# Mutating a minibinder against a Streptomyces hydrolase

The target is a CocE/NonD family hydrolase from Streptomyces, or possibly one domain of it.

Target sequence: MLLFVMGVNQWREETEWPLSRAVDTDFHLRADGHLTPEPPSTGELPDKFTYDPMNPVLTTGGALLLSDEFRPGPLDQTALETREDVLVFTTAPLTEDVEVTGRVKAVLFAATDGPSTDWVARLCDVDENGVSRNVADGIVRVRAATPGEAAENVVDLWSTSIVFRAGHRIRVQVTSSNSPRWDRNLNTGEPEETATTGRVARQQVFHDPACPSRIVLPVVPSA

Starting binder sequence: GRYYLDDYSDDERDAAFVAMRNLILYYYYDPDPDEDDVKEKAQQLFRYYFGDDEDEFDDLDDIFDDALNSGSGSYRDVERLLRDMIDDYFRYYR

In silico complex, binder last:
């Protein structure tokens, strides 16, 4: 099997997939926009945002050609990351190269105040200049939420292969839209084909000892 | 020769998908990419996963040359070709 490993930008041939040497490694969402290997120990409050389907997060980059207005590629995410409806969690600068090769998932303990919503996760590579570039993303649609109740949501970000360079930072975004890459959830619980108006959703993402939201990265140990 | 990944296991198809997706990301990483480098990498990818049938490979190589050297936006034509490969992968991988 032939892989193209981003970051080092090299072909690598592998005799197996998934890689048995890769170790699923938790990176926990933490207070103040931190992302750490250590789980939350006490008393962290949830992060909150408002998702308005009439003002969705627009698709910025990625692996698919959508239209001339939505360029593909590992594009700069900085403008999206200033939005109040995009939560951002970032590691300290890496002390060594970190290879992530395999299937990526986010485990989000999250609540919405209505019957339905979407949860979007995006994995980003932040260079030494602070430029955040998209690596992988995923979505889960919750069609029957219990309003106000935190639930575990698994977001599949599919597989990737990238080396995060020493001095870079690993970043996770959490939001509720990525339009037009995915159709917006109008948050009403109505079938999409019959819904005509959107409902503003009040979102909470929890990161405390009972609700350890995290991204799970298949880390390949250094030789 | 086959144009599809139907002779590969589900795991091999997942790895091929990662390679194809990452090549798209690599192609679009630089706003002024090296077209010869992208073409060379796309040919390596195609040769590896679609075999070494030289007649089929030569036809694909001509398609890449036309797309990369067209006056209509060569990077979009390479992206379209890689996207078609991904769509074929999903059609046969399901």
């Amino acid at each position: 099997m032939l892989l193209f490993v981003m970051g080092v930008n090299q072909w690598r041939e592998e005799t197996e997939w998934p890689l048995s040497r890769a170790v699923d490694t938790d990176f926990h969402l933490r207070a103040d926009g931190h992302l750490t290997p250590e789980p939350p120990s006490t008393g962290e409050l949830p992060d909150k945002f408002t998702y308005d389907p009439m003002n969705p997060v627009l698709t910025t980059g990625g692996a698919l050609l959508l239209s001339d207005e939505f360029r593909p590629g590992p594009l700069d995410q900085t403008a999206l990351e200033t939005r109040e409806d995009v939560l951002v969690f970032t590691t300290a600068p890496l002390t060594e190269d970190v290879e992530v090769t395999g299937r990526v998932k986010a485990v989000l303990f999250a609540a919405t105040d209505g019957p339905s919503t979407d949860w979007v996760a995006r994995l980003c590579d932040v260079d030494e200049n602070g430029v955040s570039r998209n690596v992988a993303d995923g979505i889960v649609r919750v069609r029957a939420a219990t309003p106000g109740e935190a639930a575990e949501n698994v977001v599949d970000l599919w597989s990737t292969s990238i080396v995060f360079r020493a001095g870079h930072r690993i970043r996770v975004q959490v939001t509720s839209s990525n339009s037009p890459r995915w159709d917006r959830n109008l948050n009403t619980g109505e079938p999409e084909e019959t819904a005509t108006t959107g409902r503003v959703a009040r979102q909470q993402v929890f990161h405390d000892p009972a609700c350890p939201s995290r991204i799970v990265l298949p880390v390949v140990p250094s030789a | 020769g086959r144009y599809y990944l139907d002779d590969y296991s589900d795991d091999e198809r997942d790895a091929a998908f990662v390679a194809m997706r990452n090549l798209i990301l690599y192609y679009y990483y630089d706003p002024d990419p090296d077209e010869d480098d992208v073409k060379e990498k796309a040919q390596q990818l195609f040769r590896y996963y679609f075999g070494d049938d030289e007649d089929e490979f030569d036809d694909l190589d001509d398609i890449f040359d036309d797309a990369l050297n067209s006056g209509s936006g060569s990077y979009r034509d390479v992206e379209r070709l890689l996207r078609d490969m991904i769509d074929d992968y999903f059609r046969y991988y399901r």

All structures and binding outcomes here are computer predictions rather than measurements.

## 1. What does K41D+Y48I do to the starting binder?

Prediction: Binding is greatly reduced, and the starting design remains the running best.

Both positions sit on the binder's helix 2. K41 rests against target F4 and W11, while Y48 lies over target M1, L2 and E13, hydrogen bonding to E13 and the M1 backbone. The mutant cannot be placed reliably on the target. Reversing the lysine's charge or removing the tyrosine's ring and hydroxyl could each be responsible.

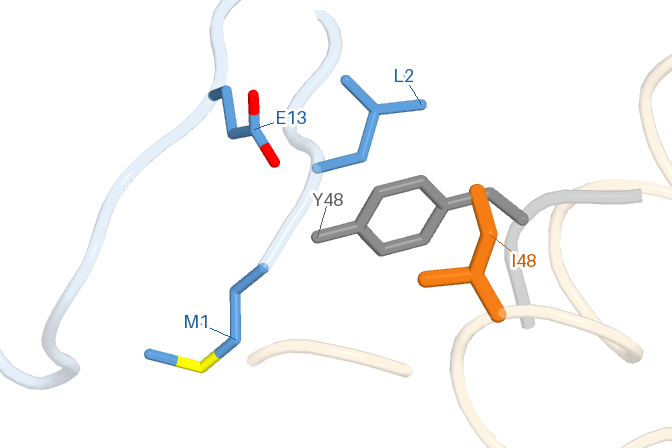
Y48I beside target M1, L2 and E13, with the old side chain gray, the new one orange and target residues blue. Only one of the repeated predictions is pictured each time, with dashes for its possible hydrogen bonds; the description keeps to bonds found in a majority of the models.

## 2. How does L68M+R76W fare?

Prediction: The pair is expected to enhance affinity, and this mutant becomes the running best.

On helix 3, L68 has no lasting contact, whereas methionine reaches target L64 and L65. On helix 4, R76 gives up a salt bridge to target D68, and tryptophan settles against target T59, L75 and R181. The binder shifts, bringing its Y29 against target M6 and into a hydrogen bond with the N134 backbone. More buried nonpolar surface plausibly outweighs the lost salt bridge, though neither mutation can be credited alone.

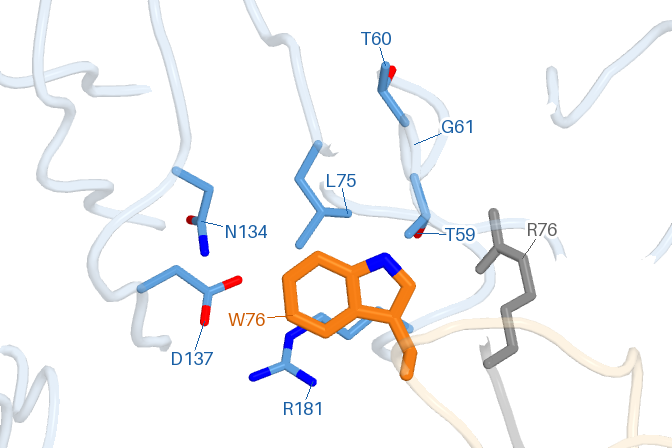
R76W near target T59, L75 and R181, with the old binder overlaid on the new pose.

## 3. What happens with V18F+L23I?

Prediction: Modelled affinity is lower, so neither mutation is kept.

On helix 1, V18 touches target W17, S159, T160 and S161; phenylalanine retains these and adds L3. L23 only grazes target F4, while isoleucine meets F4 and W11. However, the binder moves, its R21 loses a hydrogen bond to target T160, and its D14 and Y49 lose packing against target W17 and L2. The local gains may come at the expense of the overall fit.

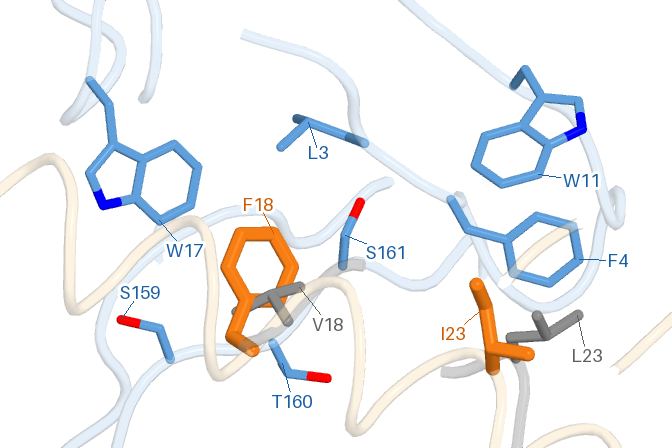
V18F+L23I among target L3, F4, W11, W17 and S159 to S161.

## 4. What is the effect of N22Y?

Prediction: This mutation is predicted to destabilize the complex severely and is dropped.

From helix 1, N22 hydrogen bonds to the backbone of target F4 and S161 and touches F4 and M6. With tyrosine there, no dependable bound arrangement emerges. Asparagine's compact amide can both donate and accept hydrogen bonds, and a bulky ring probably cannot bridge the two target strands in the same space.

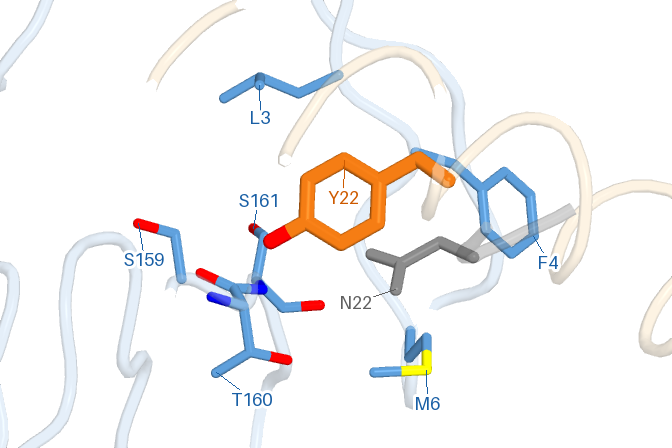
N22Y with target L3, F4, M6 and S159 to S161.

## 5. Where does Y75Q leave binding?

Prediction: Computed binding is essentially unchanged, and the running best keeps Y75.

This helix 4 tyrosine contacts target G62 and L75 and shares a backbone hydrogen bond with G62. Glutamine finds no regular partner. As the binder repositions, its L25, K41 and Y48 pick up contacts with target A63, F4 and E13, respectively, which may offset losses here and elsewhere.

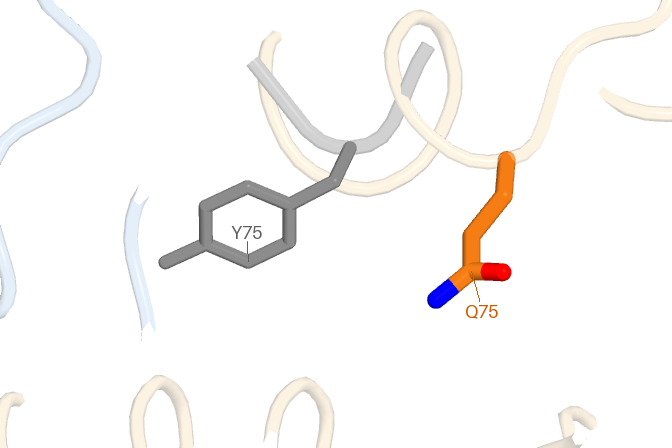
Y75Q with the old binder overlaid on the new pose and no target residue near enough to draw.

## 6. What comes of Y28Q+Y75R?

Prediction: Affinity is predicted to be much lower, and the pair is discarded.

Y28 on helix 1 leans on target G62 and L64, but glutamine only brushes the target loop from R71 to P74. Arginine at 75 holds none of the tyrosine's contacts. The binder also shifts, taking its Y26 and Y29 off target M6. Perhaps this loop region tolerates losing one ring but not both, although either new side chain could itself be the problem.

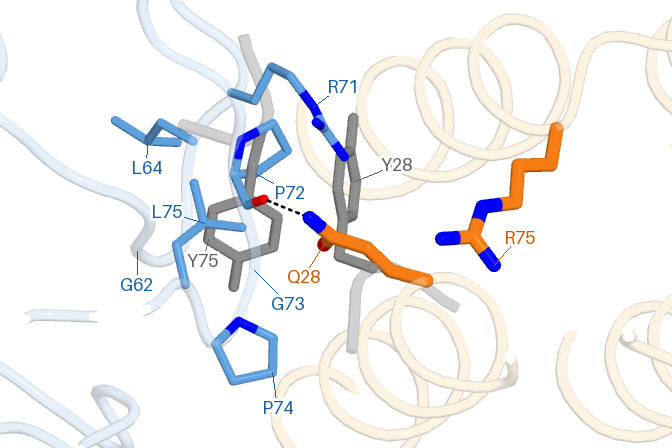
Y28Q+Y75R beside target G62, L64 and R71 to L75.

## 7. How does S72G compare with the running best?

Prediction: Expected affinity stays about level, so S72 remains for now.

Neither serine nor glycine makes a persistent contact from this helix 4 position. Nearby, binder W76 gains a hydrogen bond to the target T60 backbone, while binder G73 loses one to target L64. These and a few packing changes appear to cancel, suggesting that the serine hydroxyl contributes little.

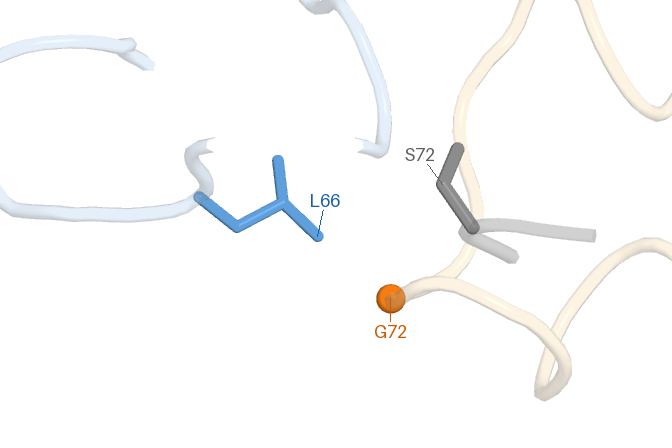
S72G near target L66, with the old binder superimposed on the new pose.

## 8. What does Y29R+Y48F do?

Prediction: The mutations are expected to reduce affinity, and both tyrosines stay.

Y29 on helix 1 sits against target M6, L75 and R133 and hydrogen bonds to the N134 backbone. Arginine merely skims target N9, and its charge may be unwelcome near target R133. Phenylalanine at 48 still covers target M1 and L2 but, lacking a hydroxyl, loses the hydrogen bonds to M1 and E13. Either set of losses could explain the result.

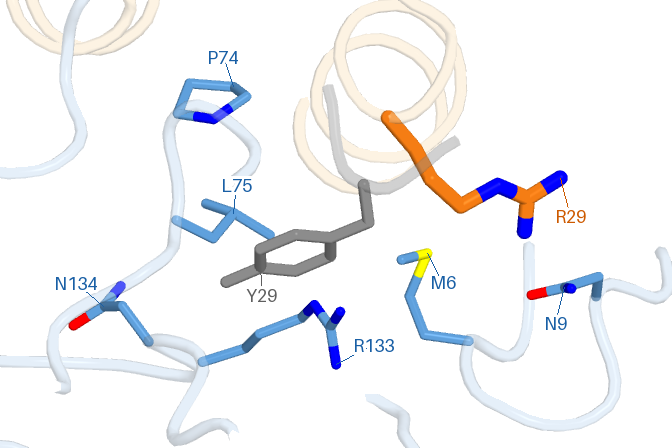
Y29R with target M6, N9, P74, L75, R133 and N134.

## 9. How does the complex respond to K41I?

Prediction: Modelled binding is sharply reduced, so K41 is retained.

In the running best, this helix 2 lysine makes only glancing contact with target W11, and isoleucine has no consistent partner. The binder shifts, losing the hydrogen bond from its R21 to target T160 and the contact from its L45 to target L2. The lysine's own contacts do not explain so large an effect.

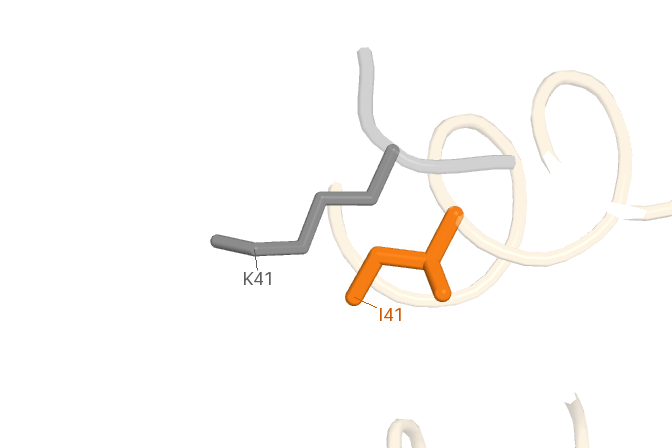
K41I with the old binder superimposed on the new pose and no target residue within drawing range.

## 10. What happens with D14E?

Prediction: Computed affinity is higher, and D14E joins L68M+R76W in the running best.

On helix 1, aspartate already hydrogen bonds to target W17 and S159 and rests on W17. Glutamate does the same and also packs against S159. Its extra methylene probably gives a more comfortable reach with the same charge. Elsewhere, binder L23 and K41 gain contact with target F4, and binder Y28 with target L75, though binder R21 loses its bond to target T160.

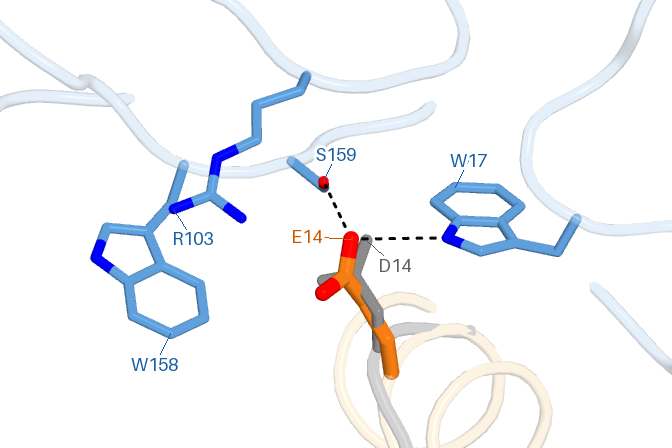
D14E beside target W17, R103, W158 and S159.

## 11. What is the effect of L45V?

Prediction: Valine is predicted to destabilize the complex and is not adopted.

L45 on helix 2 spans target L2 and W11, whereas the shorter valine reaches only W11. Binder K41 also loses target F4, and binder Y28 loses target P74 and L75. Both side chains are hydrophobic, so the difference likely lies in reach, or in valine's poorer fit to a helix.

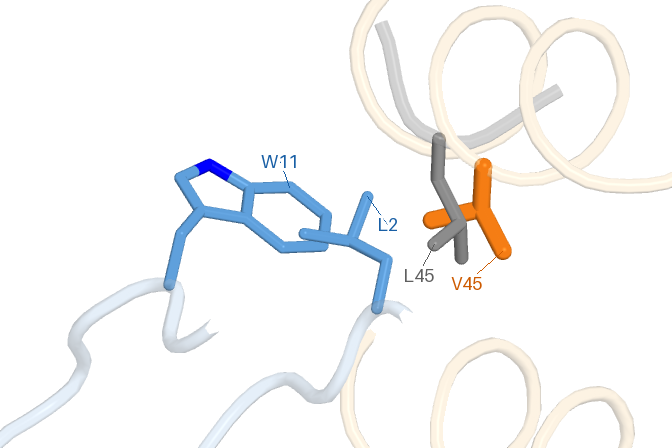
L45V with target L2 and W11.

## 12. How does S72P fare?

Prediction: Modelled binding is improved, and S72P is carried into the running best.

Serine at this point lightly brushes target A63, while proline nestles against target G61. Binder Y29 gains a hydrogen bond to target D125, although some packing is lost elsewhere. Since flexible glycine makes little difference here, proline may help by stiffening this part of helix 4 and offering the target loop a small nonpolar ring.

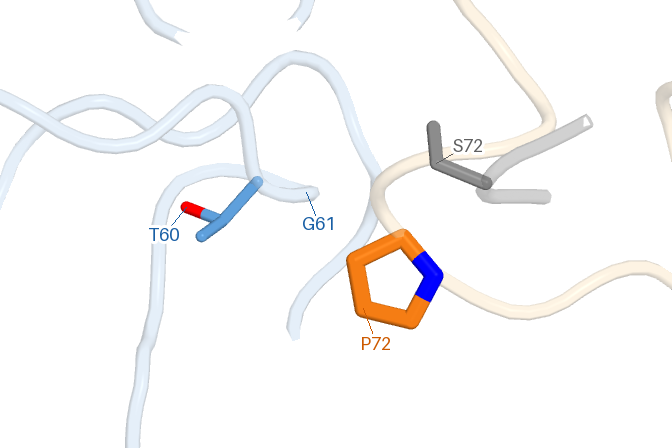
S72P near target T60 and G61, with the old binder overlaid on the new pose.

## 13. Where does E12D leave binding?

Prediction: Expected affinity is lower, so E12 stays.

Both acids touch target M1 from helix 1. Binder Y48 loses its packing against target E13, while binder L23 gains contact with target W11. These small changes offer no clear explanation. Aspartate is generally less favorable in helices than glutamate, which may contribute.

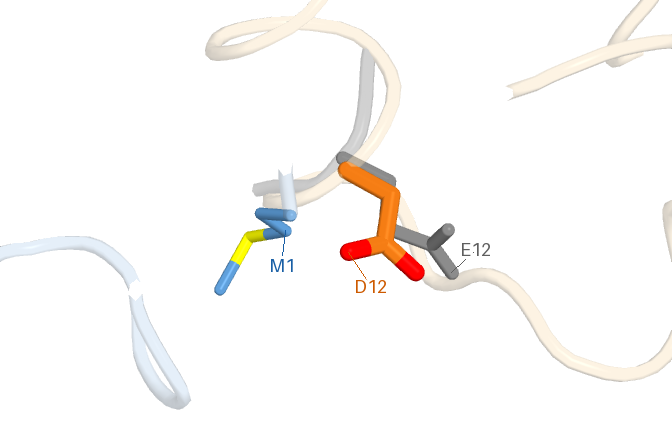
E12D next to target M1.

## 14. What comes of L23A?

Prediction: This mutation is expected to reduce affinity substantially and is set aside.

L23 on helix 1 lies against target F4, but alanine meets W11 instead. The binder repositions, with its L25 losing target L75 and its Y28 losing target P74 and L75. Leucine's bulk may prop the helix at an angle that lets these neighbors reach the target loop.

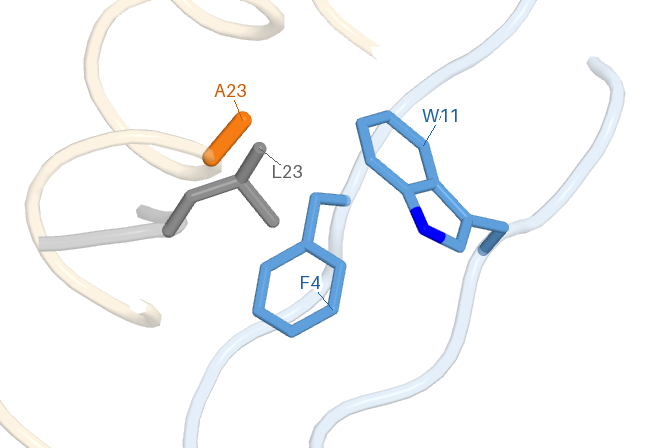
L23A with target F4 and W11.

## 15. What does R21Y+R83E do?

Prediction: Computed binding is reduced, leaving the running best as it is.

R21 on helix 1 hydrogen bonds to the target S159 backbone; tyrosine instead contacts target G62 and A63. On helix 4, R83 grazes target W158, while glutamate touches target L65. In the shifted complex, binder Y29 loses target M6, L75 and D125. That disruption may outweigh the new contacts, but it cannot be assigned to either mutation.

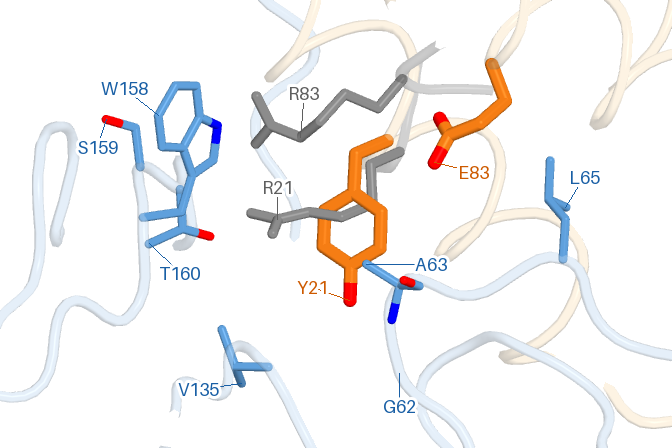
R21Y+R83E among target residues including G62, A63, L65, W158 and S159.

## 16. How does P72N compare with the running best?

Prediction: Asparagine gives lower predicted affinity, so proline stays.

Proline's packing against target G61 gives way to a faint contact with A63, much like serine's, and binder Y29 loses its hydrogen bond to target D125. A new salt bridge between binder E14 and target R103 apparently does not compensate. This supports the idea that proline's ring or rigidity is what counts.

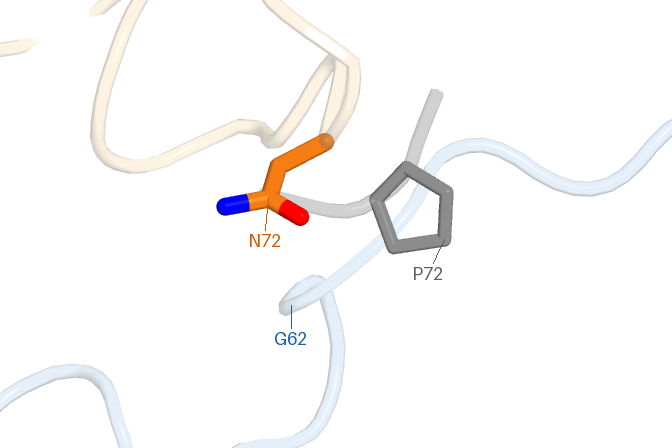
P72N near target G62, with the old binder superimposed on the new pose.

## 17. What happens with A19S+Y75Q?

Prediction: Together they are predicted to destabilize the complex, and neither is kept.

A19 on helix 1 touches target L3. Serine preserves this and adds hydrogen bonds to the target L2 and F4 backbone. Glutamine at 75 loses the tyrosine's contact with target P74. The bond from binder Y29 to target D125 also disappears, as does the salt bridge from binder E79 to target R181.

Burying a hydroxyl can cost more than its hydrogen bonds repay. Still, the neutral result for Y75Q comes from an earlier running best, so A19S cannot take sole blame.

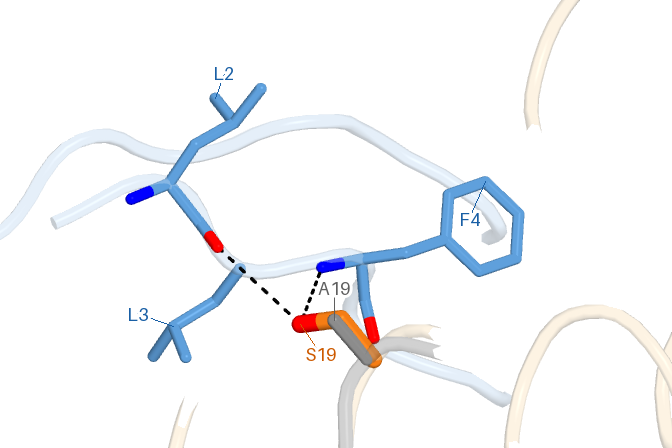
A19S beside target L2, L3 and F4.

## 18. How does the complex respond to A15V+K41L?

Prediction: Modelled affinity is far lower, and the pair is dropped.

A15 on helix 1 fits against target M1 and W17, and valine adds L3. Leucine at 41 touches target F4 and W11, just as lysine does. Yet the binder moves, pulling its V18 off target W17 and its L25 off target M6 and L75. Valine may act as a wedge, but every mutant that replaces K41 fares badly, so losing lysine could be enough.

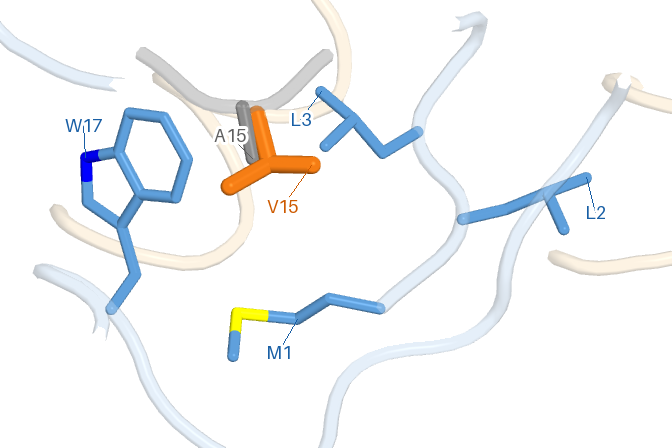
A15V with target M1, L2, L3 and W17.

## What does this target want from a binder?

The overall best design carries D14E+L68M+S72P+R76W. Its predicted affinity is far higher than the starting binder's, and its interface is modelled with confidence.

Final binder sequence: GRYYLDDYSDDEREAAFVAMRNLILYYYYDPDPDEDDVKEKAQQLFRYYFGDDEDEFDDLDDIFDDAMNSGPGSYWDVERLLRDMIDDYFRYYR

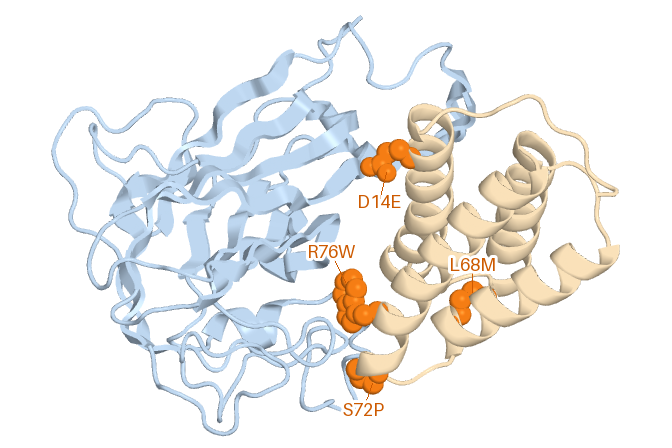
The whole final complex, with the target pale blue, the binder pale orange and the side chains of D14E+L68M+S72P+R76W as orange spheres.

The predictions favor a helix 1 that fits closely against the target's strands. Binder N22 bridges the backbone of target F4 and S161 with its small amide, while binder E14 and R21 hydrogen bond to target S159. Glutamate is preferred to aspartate at both 12 and 14. Compact binder residues A15, A19 and V18 cover the area around target M1, L3 and W17, and leucine at 23 meets target F4. Farther along, binder L25, Y26, Y28 and Y29 spread over target M6, P74 and L75, with Y29 also bonding to target D125.

On helix 2, the favored arrangement has L45 spanning target L2 and W11, and Y48 and Y49 combining packing with hydrogen bonds to the target's first strand. Lysine is preferred at 41, for reasons its contacts leave unclear. On helix 4, the predictions favor a rigid P72 against target G61 and a broad W76 against target T59 and R181. W76 is tested only alongside M68, which has no steady contact in the final complex.

The predictions argue against a large ring at 22, smaller side chains at 23 or 45, and replacing K41. Less certainly, because the evidence comes from paired mutations, they discourage adding bulk at 15, 18 or 19 and removing the tyrosines at 28, 29 or 48. An extra contact at the mutated position often fails to raise predicted affinity when established contacts elsewhere are lost.